Researcher: The target is GrxC, a glutaredoxin-family protein from an uncultured Caudovirales phage: MIEVYGKDGCNYCTLAQKLLDEKKISYDYIKLGVDITSEEFKEKFPGQKTVPVIVAHGMKVGGYTELVDYIEETSGGYGEQQL

The starting nanobody, numbered sequentially like the target, is: QVQLVESGGGSVQAGGSLRLSCAASGNISKVSNLGWFRQAPGKEREGVAALWLGDSGHYYADSVKGRFTVSLDNAKNTVYLQMNSLKPEDTALYYCAALEVSRYKDSNRNYLTFYWGQGTQVTVSA

Predicted structure:
């Protein structure tokens, strides 16, 4: 499951959702102040100052630019990389 | 490059416990996540538990919360998955995974690399 933590008025949050929609990758959108309080968000992500935050299958990927790279590498899954 | 070697899988009766180990080696200085995934027959690979090393955060899938514990021994660069109160639905091939964040040399862009172990089988009998 891909989770996108975001808020209204966040351009990169909108871009993240559009990218996932375009690629037909399912995700949960978790809105600060609606689905999670600011206090709960700070507890889950200590020191996080920006949105979006993308967690892919339990791995904290980062923000929008890291989501782009994640999708290129894995097509929304895990991809296989060999040494 | 990062190399991951899992061990500790096996067969156990429901209610039993197992401890999986994953030794990480190579250039691990840029690894940002260490964790465990699993894949049961006919199902997609799912995240089980992970440590987010940059901010000391963690993740547990809802199905394993309270039963599984992920931990790291920094001296050995080894991540563990302690699995208690095992159920038949925990039967799967368990993979250790590492996520490395690297920066493109000439930009502010980051890119992500996943490293995977070969997997260790866990089988839980009723």
């Amino acid at each position: 499951m891909i989770e996108v933590y975001g808020k209204d008025g966040c351009n990169y949050c909108t871009l993240a959702q559009k990218l996932l929609d375009e690629k037909k990758i399912s995700y949960d959108y978790i809105k600060l102040g609606v689905d999670i309080t600011s206090e709960e968000f700070k507890e889950k992500f200590p020191g996080q100052k920006t949105v979006p935050v993308i967690v892919a299958h339990g791995m904290k990927v980062g923000g929008y630019t890291e989501l782009v790279d994640y999708i290129e590498e894995t097509s929304g899954g895990y991809g296989e990389q060999q040494l | 490059q990062v190399q991951l070697v899992e061990s500790g899988g096996g067969s156990v009766q429901a209610g039993g416990s197992l401890r999986l180990s994953c030794a990480a080696s190579g250039n691990i200085s840029k690894v940002s996540n260490l964790g465990w995934f699993r894949q049961a027959p006919g199902k997609e690979r799912e995240g089980v538990a992970a440590l987010w090393l940059g901010d000391s955060g963690h993740y547990y899938a809802d199905s394993v919360k309270g039963r599984f514990t992920v931990s790291l021994d920094n001296a050995k660069n080894t991540v563990y998955l302690q699995m208690n109160s095992l159920k038949p639905e925990d039967t799967a091939l368990y993979y250790c995974a590492a996520l490395e964040v690297s920066r493109y040399k000439d930009s502010n862009r980051n890119y992500l690399t996943f490293y995977w172990g070969q997997g260790t089988q866990v089988t839980v009998s009723a």

How does it sit?

Modeller: Binder N33 and W52 lie against the target strand around M59 and K60, hydrogen-bonding to the backbones of K60 and G58 respectively. CDR3 meets the target helix carrying E66, D69 and Y70, while framework residues F37, R45 and W116 gather around target Y78. All structures and binding outcomes here are predictions, with no measurements behind them.

Researcher: What does N33V/A97I/L99W do?

Modeller: Predicted binding is much weaker. Binder A97 and L99 only graze target M59, and the mutant has no reliable pose. Larger side chains may crowd this spot, but their effect cannot be separated from losing N33.

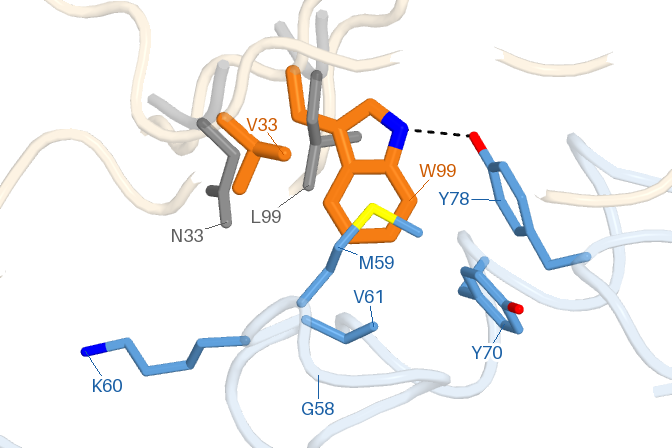
L99W and N33V near target M59, K60 and V61, with old side chains gray, new ones orange and target residues blue. Throughout, dashed lines are the polar contacts of just the one model drawn; the text follows the consensus of the predictions, so the two can differ.

Researcher: And W52V/D55W/N110Y?

Modeller: It underperforms badly in silico. The original residues supply packing against target F45 and V55, a salt bridge to K60 and a hydrogen bond to E66. The mutant's placement is uncertain, and no single substitution can be blamed.

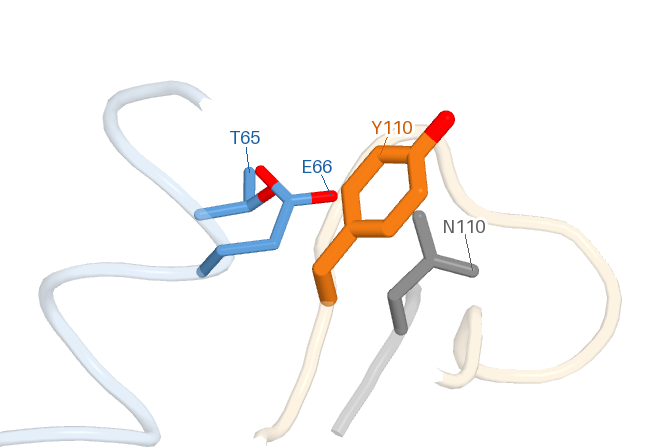
N110Y overlaid on the earlier pose, beside target T65 and E66.

Researcher: How about D55N/Y59R/L112H?

Modeller: Predicted binding is greatly reduced. In the template, still the starting design, D55 pairs with target K60, Y59 rests on target G58, and L112 lies against target E66 and Y70. No dependable pose shows what replaces those contacts.

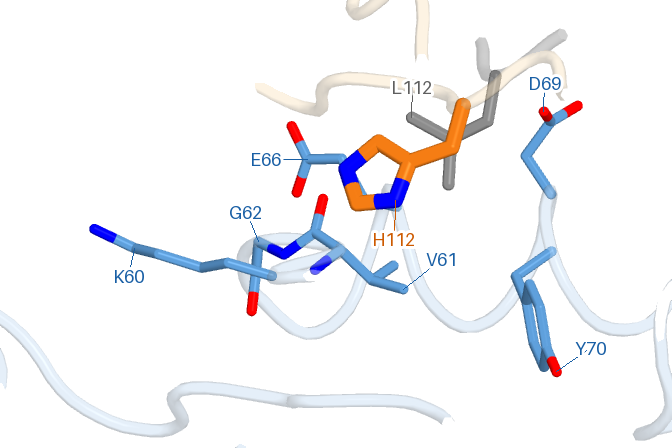
L112H overlaid on the earlier pose, near target E66, D69 and Y70.

Researcher: What happens with N33L/W52F?

Modeller: Predicted binding is far weaker, and the pose is unresolved. Neither new side chain can hydrogen-bond to the target backbone as the old ones do, though the two substitutions need not be equally costly.

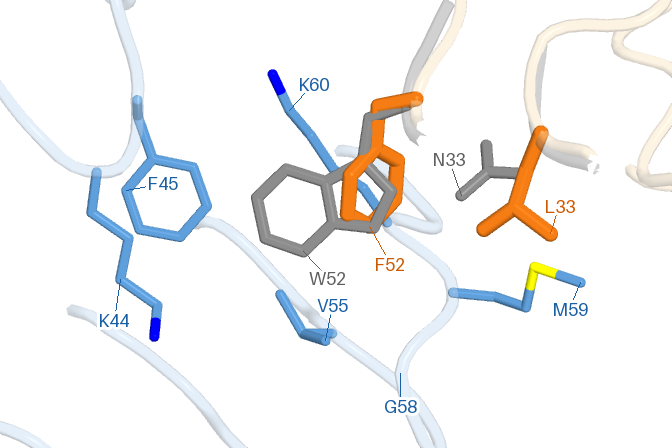
W52F and N33L overlaid on the earlier pose, by target F45, G58, M59 and K60.

Researcher: And L34F/Y104R/L112D?

Modeller: This mutant underperforms in silico and has no trustworthy placement. Binder L34 and Y104 make only glancing contacts, whereas L112 sits against the acidic target helix. Aspartate might be repelled there, but that substitution is not isolated.

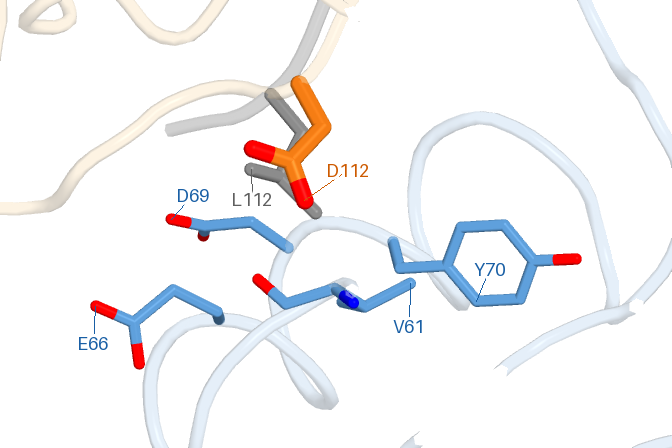
L112D beside target V61, E66, D69 and Y70.

Researcher: What about D55V alone?

Modeller: Predicted binding is essentially unchanged, so the template stays. Valine gives up the salt bridge to target K60 and only brushes P46, suggesting that this charge pair contributes little.

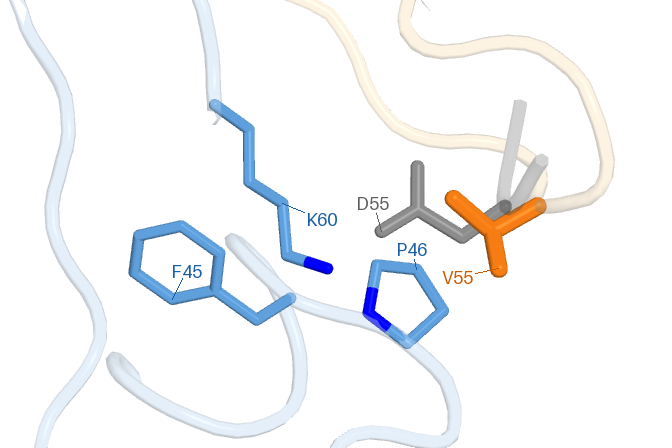
D55V near target F45, P46 and K60.

Researcher: What does Y111H do?

Modeller: Predicted binding is stronger, and this becomes the template. The tyrosine hardly reaches target D69, while histidine lies against E73 and hydrogen-bonds to it, plausibly a better fit for that carboxylate. Binder Y104 also gains a hydrogen bond to target E73, and the N110 backbone one to target D69, as packing against target E66 recedes.

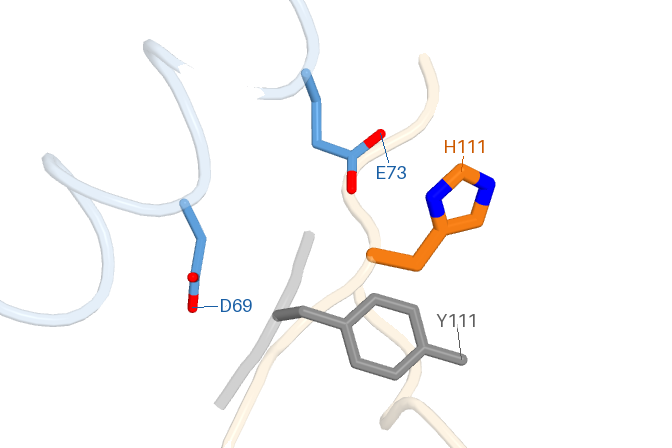
Y111H with target D69 and E73.

Researcher: And W52F/S56G/N110S on that template?

Modeller: It outperforms the template in silico, so all three substitutions carry forward. Binder F52 still covers target F45 and K60 without the G58 hydrogen bond, G56 skims target P46, and S110 keeps the backbone bond to target D69. Binder H58 gains a backbone pairing with target K44, and R103 a salt bridge to target E66, while the D55 salt bridge and Y104 hydrogen bond disappear. Glycine may help CDR2 settle, but the credit cannot be divided.

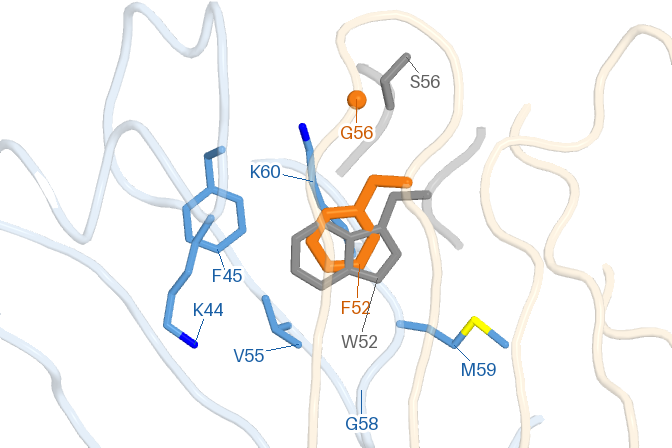
W52F and S56G near target K44, F45, G58 and K60.

Researcher: How does G57N/N108S fare?

Modeller: Predicted binding is sharply reduced, with no convincing pose. Binder G57 lightly touches target E43, K44 and P46, and N108 grazes target T65 and D69. Such faint contacts do not explain the loss, although CDR2 may need glycine's backbone freedom.

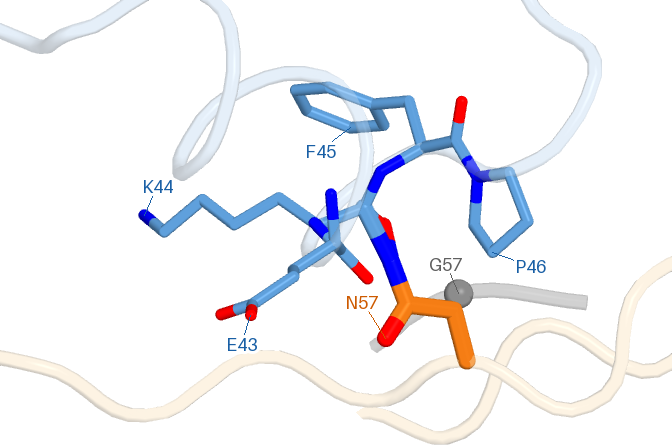
G57N beside target E43, K44, F45 and P46.

Researcher: And N108G?

Modeller: Predicted binding holds level, and the template is kept. Glycine drops the faint contacts with target T65 and D69, while binder S110 adds a hydrogen bond to D69. The asparagine seems dispensable, which casts suspicion on G57N in the previous mutant.

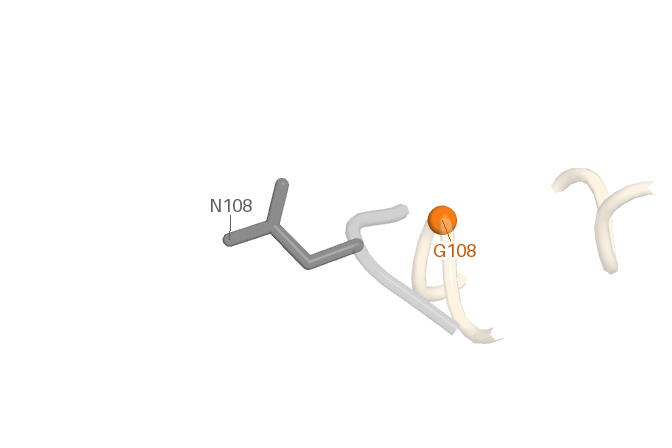
N108G, with the old binder overlaid on the new pose and no target residue close enough to draw.

Researcher: What about R109H/L112Y?

Modeller: Predicted binding is improved, making this the template. Binder H109 replaces salt bridges to target D69 and E72 with hydrogen bonds and packing across D69, E72 and E73. Binder Y112 stays against target D69 and Y70, leaving E73 and reaching V61. Binder F114 picks up target M59, though R103 loses its salt bridge. The rings may fit this surface more closely, but neither is tested alone.

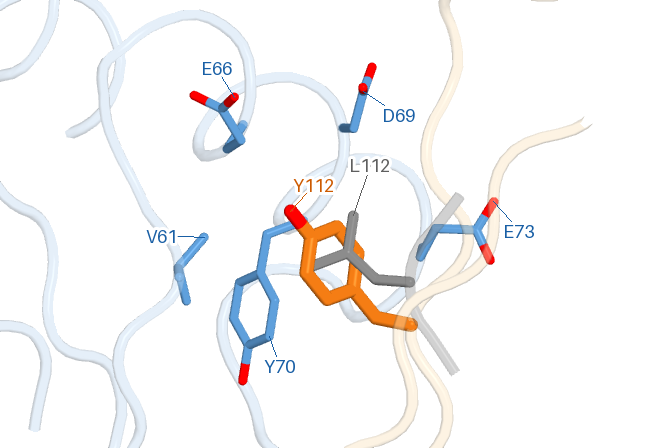
L112Y among target V61, E66, D69, Y70 and E73.

Researcher: What does N33R do?

Modeller: Predicted binding is much weaker. Yet arginine retains the contact with target M59 and the hydrogen bond to the K60 backbone, and binder D55 regains its salt bridge. The contacts do not account for the result; a bulky positive side chain pressed against target K60 is one possible cost.

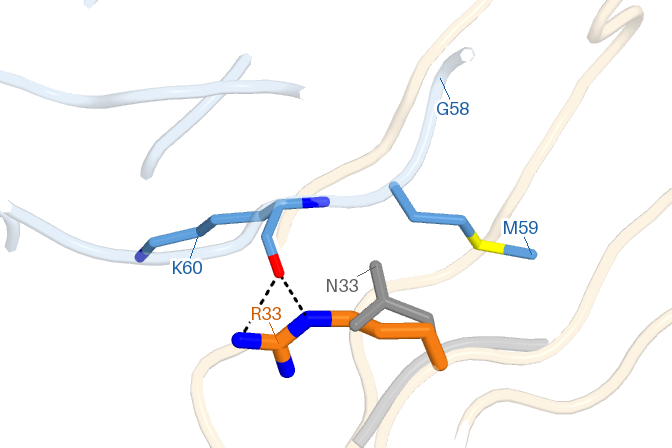
N33R beside target G58, M59 and K60.

Researcher: And G35L/F52Y?

Modeller: It underperforms the template in silico. Leucine presses on target M59, which glycine scarcely reaches, and tyrosine restores the hydrogen bond to the G58 backbone but leaves M59. Binder F114 also loses target Y70. Added bulk may disturb neighbouring packing, with either substitution responsible.

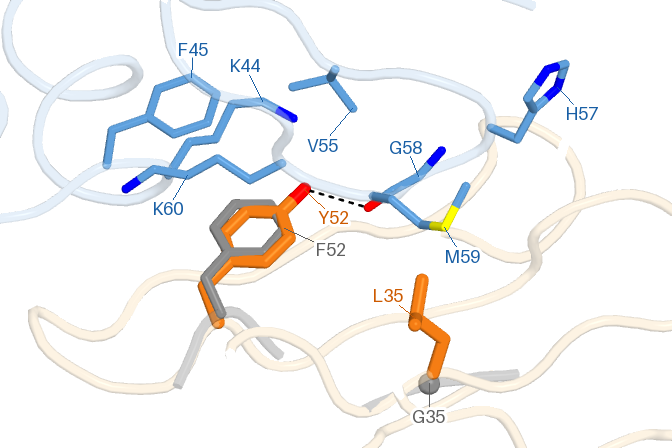
F52Y and G35L near target F45, G58, M59 and K60.

Researcher: How about D55M?

Modeller: There is no appreciable change in predicted binding, so aspartate stays. Methionine trades a slight touch on target P46 for packing against G47. As with valine, the position appears tolerant.

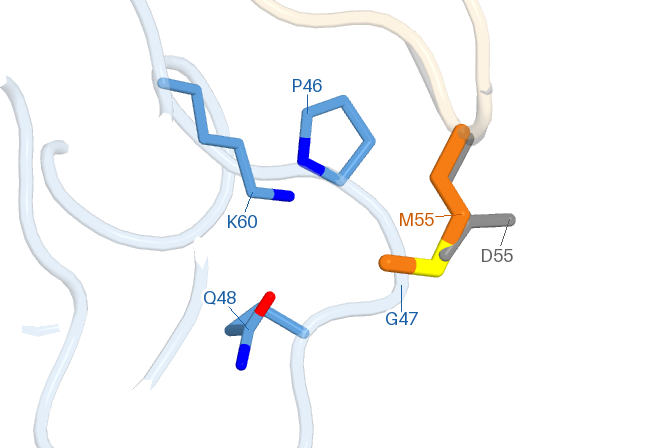
D55M with target P46, G47, Q48 and K60.

Researcher: What happens with Y59K/S110T/F114G?

Modeller: Predicted binding is far weaker, and the mutant cannot be placed reliably. In the template, Y59 meets target G58, S110 meets target D69, and F114 nestles among target M59, Y70 and Y78. Removing that ring probably leaves a hydrophobic gap, though the other substitutions may contribute.

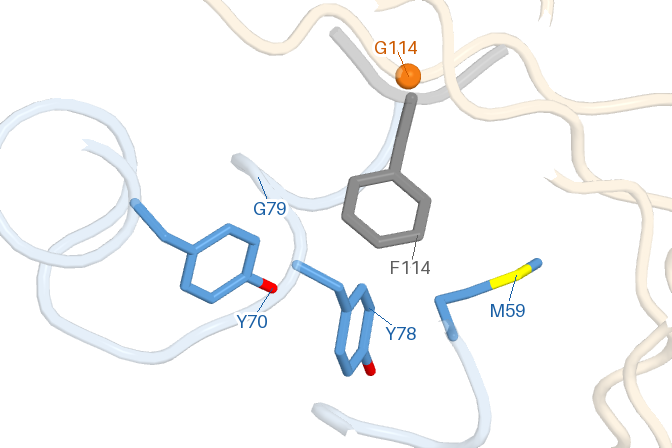
F114G overlaid on the earlier pose, by target M59, Y70 and Y78.

Researcher: And S110N?

Modeller: Predicted binding is about the same, and serine is retained. Both residues rest on target D69 and bond to it through their backbone, which may be why the swap matters little.

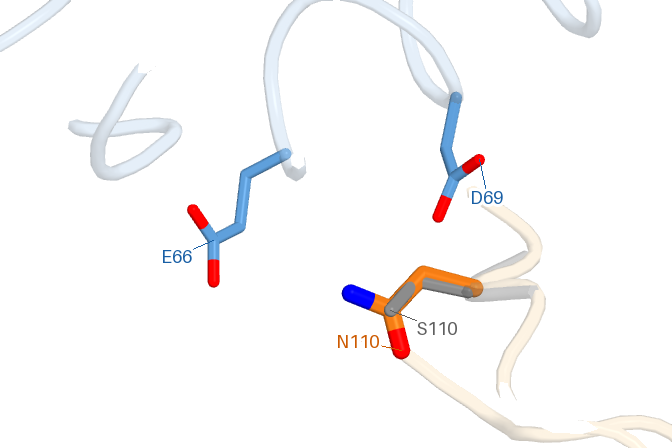
S110N near target E66 and D69.

Researcher: Which design is best overall?

Modeller: The one carrying W52F/S56G/R109H/N110S/Y111H/L112Y. Its predicted binding is far stronger than the starting design's, and its interface is modelled with confidence: QVQLVESGGGSVQAGGSLRLSCAASGNISKVSNLGWFRQAPGKEREGVAALFLGDGGHYYADSVKGRFTVSLDNAKNTVYLQMNSLKPEDTALYYCAALEVSRYKDSNHSHYTFYWGQGTQVTVSA

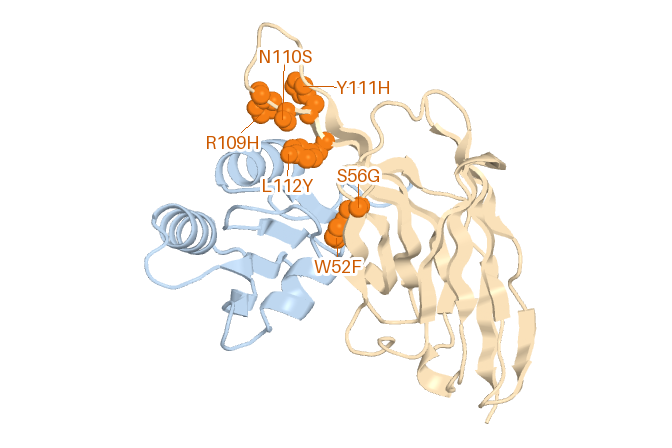
The final complex, with the target pale blue, the binder pale orange and side chains that differ from the start as orange spheres.

Researcher: What does this target want from a binder?

Modeller: The predictions favor hydrophobic cover around target F45, M59, Y70 and Y78, supplied by binder F37, F52, L99, Y112, F114 and W116. Along the target's acidic D69, E72 and E73, they favor side chains that both pack and hydrogen-bond, here histidines at binder 109 and 111. A compact asparagine at binder 33 suits the target K60 backbone, and binder H58 and S110 add bonds through their own backbones.

Binder positions 55, 108 and 110 tolerate the single substitutions tried. The predictions argue against arginine at 33 and, less certainly because the substitutions come in groups, against aspartate at 112, enlarging G35 or G57, and stripping the ring from F114.